# Mutating a minibinder against a Lachnospiraceae DUF3168 protein

The target is a DUF3168 domain-containing protein from Lachnospiraceae. Its binding site spans strands, loops and helical segments, mixing exposed hydrophobic side chains with charges of both signs.

Target sequence: MKTAEQAIHDCLWKYLAAKLPVYESRPMKDVGYPFGDFEDFSTGYLATKGRALPQITVNLNIWDKHEKRSNVSAICSHLMDYARGLEKAYGYEVSLRISDSTFTINEDRTVTPSIWRGMVSLVFDIL

Starting 72-residue minibinder: GIEFRSDSEVRRFLRDLRIFVRKLRYINPDPGEIAEIHAEALEASLEYRDIEDFLEYLDRRIDEVLEEVRRR

The two are predicted to dock like this:
């Protein structure tokens, strides 16, 4: 049986892997573009005394080459839509917390030509 | 009132309201307060045109209720 964190990971992995190569962490070598990688997961709680509801935060990246900013934008936007509609993850009832979930697109100029990075942060309540 | 652009937005609205009440039950032990907050949220929905803005309101209300309960 999966933990809630693993359940969220596996749903996002399956969704993204249908669109592009995806990695558990940023590759150490050139793997070409586009690709996605998972940066980190953390577990928090919506809690009072004696009661707690898990929250899972996921940070991940979508990368593409200089000419492909629109592809990064599209993938990030579609991922947000998928996450907004996600109601179940492997037997867990889940809900995206819209106010804390977002993406930004940044140009990485440490290489030439520059590349685009979509930085996605998703927060899910586990019900 | 909210301008729904699809059936899926209506379903999302209804689902997120149910989740809102479920979260309130986790953080606030007083059923009377839960009913008042739920009714307040339904009234508040009339002031929004965009479903996303209303859903952000629901998140803010959860944070406010949680902070209030923690201070008790």
């Amino acid at each position: 049986m999966k933990t809630a964190e693993q359940a969220i990971h596996d749903c996002l992995w399956k969704y993204l892997a249908a669109k592009l190569p995806v990695y558990e962490s940023r590759p150490m070598k050139d793997v070409g573009y586009p690709f996605g990688d998972f940066e980190d997961f953390s577990t928090g709680y919506l809690a009072t005394k004696g009661r707690a509801l898990p929250q899972i935060t996921v940070n991940l990246n979508i990368w593409d080459k200089h000419e492909k900013r629109s592809n990064v934008s599209a993938i990030c936007s579609h991922l947000m839509d998928y996450a907004r509609g996600l109601e179940k993850a492997y037997g867990y009832e889940v809900s995206l917390r819209i106010s804390d979930s977002t993406f930004t697109i940044n140009e990485d100029r440490t290489v030439t030509p520059s590349i685009w990075r979509g930085m996605v942060s998703l927060v899910f309540d586990i019900l | 009132g909210i301008e729904f652009r699809s059936d899926s937005e209506v379903r999302r609205f209804l689902r997120d309201l149910r989740i809102f009440v479920r979260k309130l039950r986790y953080i606030n032990p007083d059923p009377g307060e839960i009913a008042e907050i739920h009714a307040e949220a339904l009234e508040a929905s009339l002031e929004y045109r965009d479903i996303e803005d209303f859903l952000e309101y629901l998140d803010r209300r959860i944070d406010e209720v949680l902070e209030e309960v923690r201070r008790r």

The binder's first helix lies across target L53 and L127 and reaches the acidic E87, E93 and D125. Its third helix meets target R84, the stretch from R97 to S99, and the strand around A47.

All structures and binding outcomes here are computer predictions, not measurements. Each variant is built on and compared with the best design so far, called the parent sequence.

## K23Y/Y26S/I62Y

Relative to the parent sequence, K23Y/Y26S/I62Y is predicted to bind far worse. In the parent, binder K23 forms a salt bridge with target D125, Y26 rests against target L53, and I62 grazes target L46. The mutations remove a charge, shrink an aromatic side chain and add bulk at the edge. The variant cannot be placed reliably, and any of the three could be responsible.

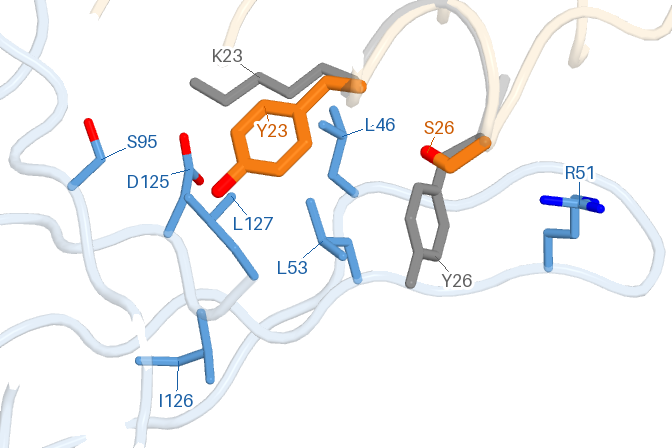
K23Y and Y26S overlaid on the parent's pose, with old side chains gray, new ones orange, and target residues including L53 and D125 blue. Each close-up shows one of several predicted models, with close polar atoms joined by dashes; a bond that most other predictions lack is treated as absent in the text.

## R15E

R15E is worth a look, because it impairs predicted binding. Binder R15 pairs with target E87 and hydrogen bonds to the backbone of target E87 and V94. Glutamate cannot donate those bonds and would put one acid beside another, which probably explains the decline, though its own position is uncertain.

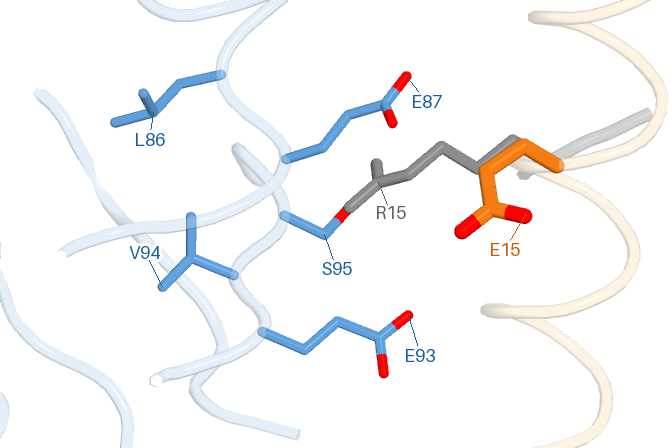
R15E overlaid on the parent's pose, near target E87, E93 and V94.

## R22E/R25M/L66P

Per the model, R22E/R25M/L66P probably impairs recognition of the target. Binder R22 pairs with target E93 and leans on L127, while binder R25 and L66 make only glancing contacts. No dependable bound structure emerges. Charge reversal at 22 and a proline disrupting the third helix are both plausible causes.

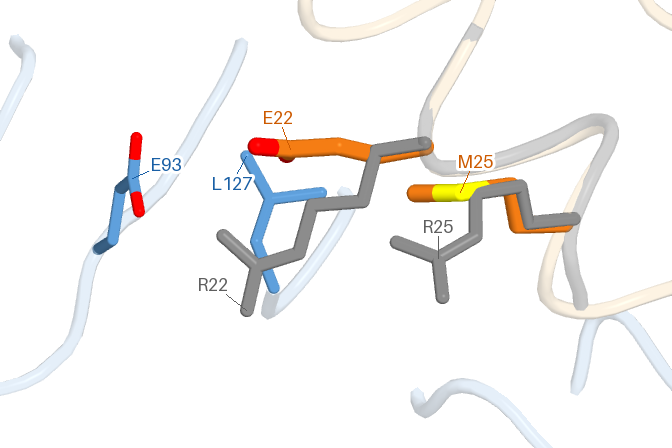
R22E and R25M overlaid on the parent's pose, with target E93 and L127.

## K23R/L55Y/D63Y

With K23R/L55Y/D63Y engineered in, the binder is expected to be a much looser partner. Binder K23 and D63 form salt bridges with target D125 and R97, respectively, and binder L55 touches target I98. Arginine keeps the charge at 23, but the tyrosines add bulk and remove an acid. Without a reliable pose, their effects are hard to judge.

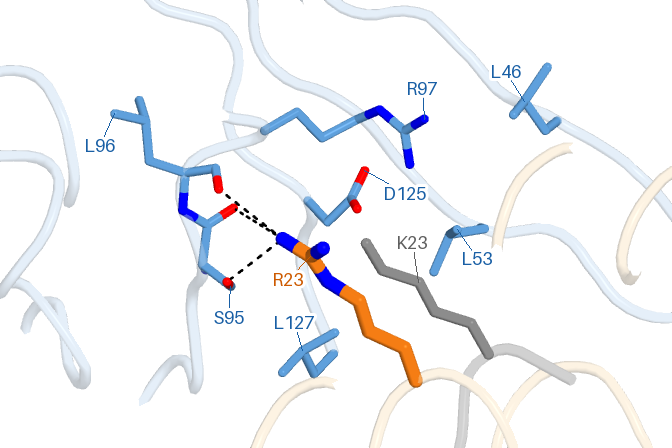
K23R with target residues including L53, D125 and L127.

## E9D/I19V/Y26R

Modelling E9D/I19V/Y26R suggests much poorer binding. Binder E9 has no stable contact, I19 sits against target S95 and L127, and Y26 covers target L53. Two hydrophobic contacts change at once, and the variant's placement is uncertain, so no single mutation can take the blame.

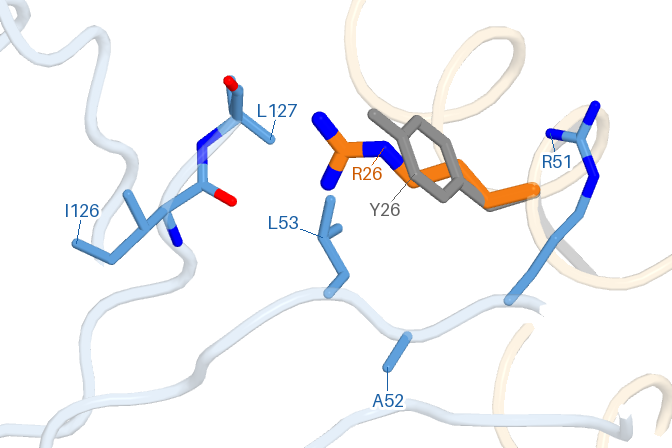
Y26R overlaid on the parent's pose, near target L53 and L127.

## R15Y/K23G/D59Y

Compared with the parent sequence, R15Y/K23G/D59Y is predicted to bind far worse. It removes the charges that pair with target E87 and D125, along with the aspartate that hydrogen bonds to target I98 and S99. Disturbing both contact helices together may be why no clear binding mode remains.

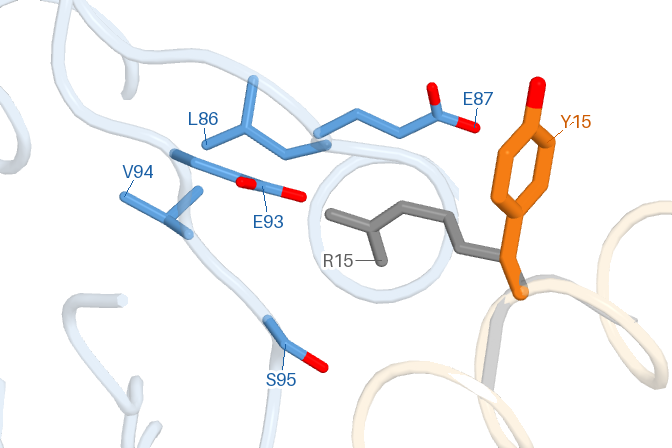
R15Y overlaid on the parent's pose, near target E87 and V94.

## D59A

D59A deserves a look, because it sharply impairs predicted binding. Binder D59 nestles against target R97 and S99, hydrogen bonding to the backbone of I98 and S99 and to the S99 side chain. A carboxylate suits such a cluster of donors, whereas alanine's methyl group accepts no hydrogen bonds. The variant has no trustworthy pose, but losing that network is the likely cause.

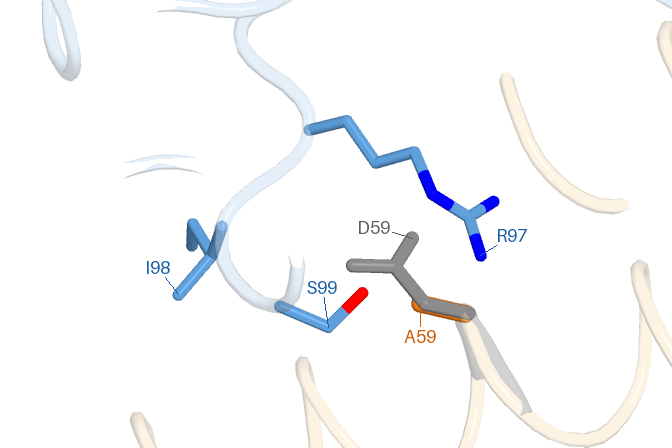
D59A beside target R97, I98 and S99.

## R15E/R22Y/I62S

According to the model, R15E/R22Y/I62S severely impairs recognition. On top of the unfavorable charge reversal near target E87, it removes the arginine paired with target E93 and shrinks the side chain brushing target L46. The new contacts are unresolved, though the drop beyond R15E alone suggests an added cost from at least one companion.

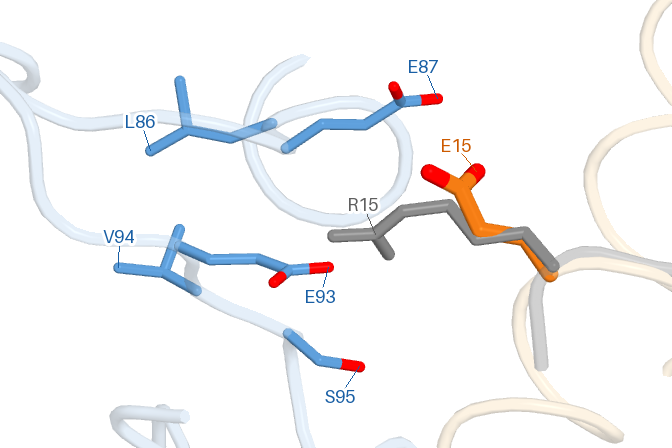
R15E overlaid on the parent's pose, with target E87, E93 and S95.

## R22A

If R22A is built into this binder, the target is predicted to find it an essentially unchanged partner. Alanine gives up both the salt bridge to target E93 and the contact with target L127. Those interactions appear dispensable here, perhaps because an exposed ion pair gains little over contact with water.

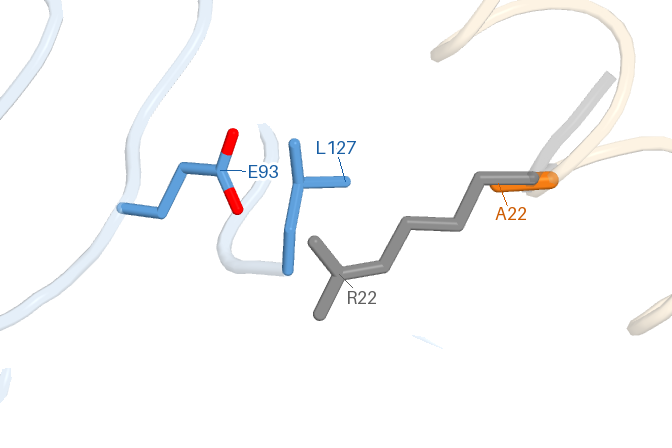
R22A beside target E93 and L127.

## D59N

Modelling D59N suggests poorer binding. Asparagine is about the size of aspartate and can still accept hydrogen bonds, which may explain why it costs less than alanine. Its placement is uncertain, but the donors of target I98 and S99, next to the positive R97, seem to prefer a full negative charge.

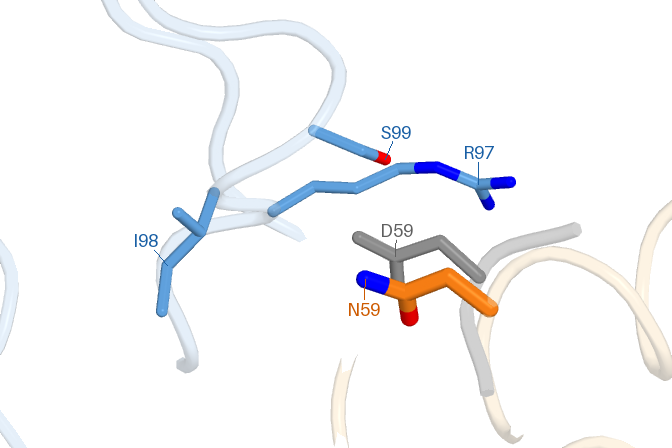
D59N beside target R97, I98 and S99.

## Y26R/H38M/E52D

Relative to the parent sequence, Y26R/H38M/E52D is predicted to bind about the same. Binder position 26 trades contact with target L53 for contact with L127 and hydrogen bonds to the backbone of I126 and L127, apparently an even exchange. Binder D52 keeps the salt bridge to target R84, and position 38 stays off the interface. The starting design remains the parent.

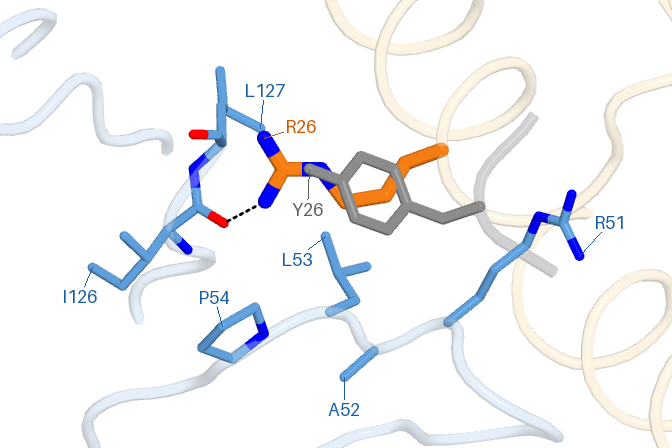
Y26R with target L53, I126 and L127.

## E56R

E56R is worth a look, because it improves predicted binding. Binder E56 lies against target S99, whereas arginine rests on target I98. Its long side chain may cover that hydrophobic residue better. Elsewhere, binder R15 gains a salt bridge to target E93, while binder R12 and I19 lose packing against target R84 and S95, so the benefit may not be purely local. E56R is carried forward.

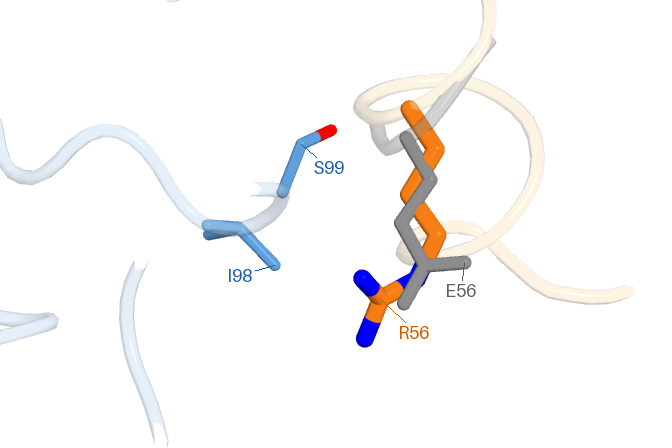
E56R beside target I98 and S99.

## Y26M/P29D/L66V

Per the model, Y26M/P29D/L66V greatly enhances recognition. In the current parent, binder Y26 touches target A52 and L53 and hydrogen bonds to the A52 backbone. Methionine instead spans target L53 and L127, a plausible fit for a flexible, nonpolar side chain. Binder D29 meets the oppositely charged target R51, where proline had no steady contact, and position 66 shifts from target L46 to T48.

Nearby, binder I19, K23 and R25 add contacts with target S95, L127 and R51, respectively, while R12 loses a hydrogen bond and R15 its bridge to target E93. The three mutations share the credit, and all join the parent sequence.

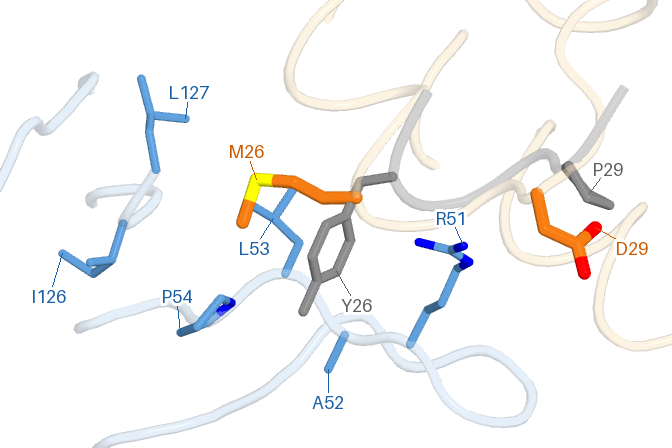
Y26M and P29D with target R51, L53 and L127.

## K23L/M26R/D29P

With K23L/M26R/D29P engineered in, the binder is expected to be a far looser partner. Binder L23 keeps lysine's packing but cannot form its salt bridge to target D125. Binder R26 leaves the two target leucines for a hydrogen bond to the A52 backbone, and P29 still touches target R51, without a charge. Lost charge pairing and hydrophobic cover may both contribute. The parent stays as it is.

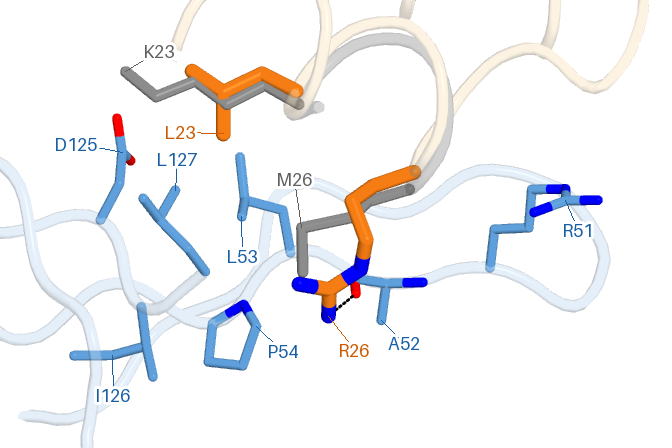
M26R and K23L with target A52, L53, D125 and L127.

## R22K/I51L/L55S

Modelling R22K/I51L/L55S suggests better binding. Binder K22 still pairs with target E93 and touches L127, though a hydrogen bond to the L127 backbone goes. Binder S55 exchanges packing against target I98 for a hydrogen bond to target R84, and position 51 has no steady contact either way.

Binder D16 and R18 also gain salt bridges to target R84 and E93, while some packing against target S95 and S99 is lost. Better polar pairing around R84 may explain the gain. All three mutations are kept.

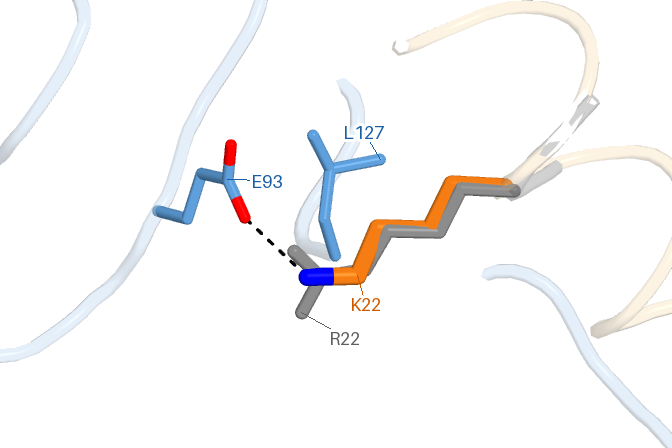
R22K beside target E93 and L127.

## I19V

Against the parent sequence, I19V is predicted to bind better. Valine touches target L127 just as isoleucine does, so the local contacts do not explain the result. Binder R15 regains its bridge to target E93, and the backbone of binder R72 bonds to target K49, perhaps reflecting a small shift in seating. I19V is kept. Its earlier poor showing probably reflects its companions, E9D/Y26R, or the different parent.

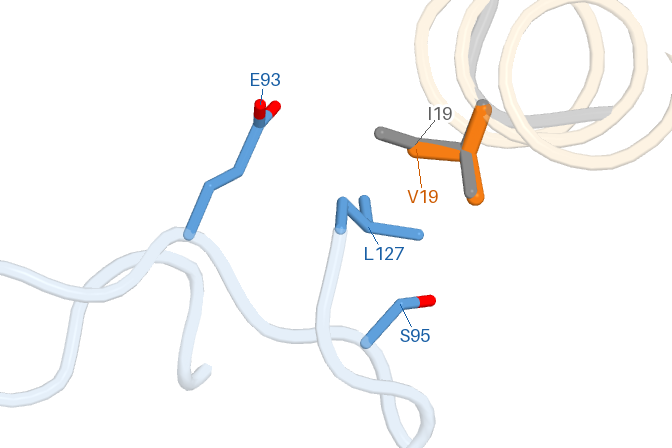
I19V with target E93, S95 and L127.

## What the target wants from a binder

The best design carries I19V/R22K/Y26M/P29D/I51L/L55S/E56R/L66V. It is predicted to bind far better than the start, with a confidently modelled interface.

Final sequence: GIEFRSDSEVRRFLRDLRVFVKKLRMINDDPGEIAEIHAEALEASLEYRDLEDFSRYLDRRIDEVVEEVRRR

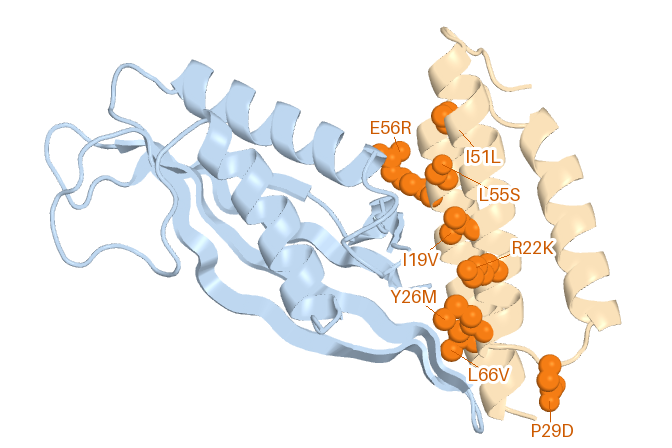
The final complex, with the target pale blue, the binder pale orange, and side chains that differ from the start as orange spheres.

The predictions favor two polar anchors, each supported by single mutations: arginine at binder position 15, facing target E87 and E93, and aspartate at 59, facing target R97 to S99. Single mutations also support arginine at 56 against target I98 and, in the final background, valine at 19 against target L127.

Evidence from combined mutations is less direct. It favors lysine at binder position 23 to pair with target D125, methionine at 26 across target L53 and L127, aspartate at 29 near target R51, and valine at 66 on target T48. In the best model, binder D16, E52 and S55 surround target R84, and binder D63 pairs with target R97. Position 22 is more forgiving, tolerating alanine in the starting design.

The predictions argue most clearly against an acid at 15 or losing the carboxylate at 59. More tentatively, they disfavor replacing K23, or putting tyrosine or proline at the tested positions of the third helix.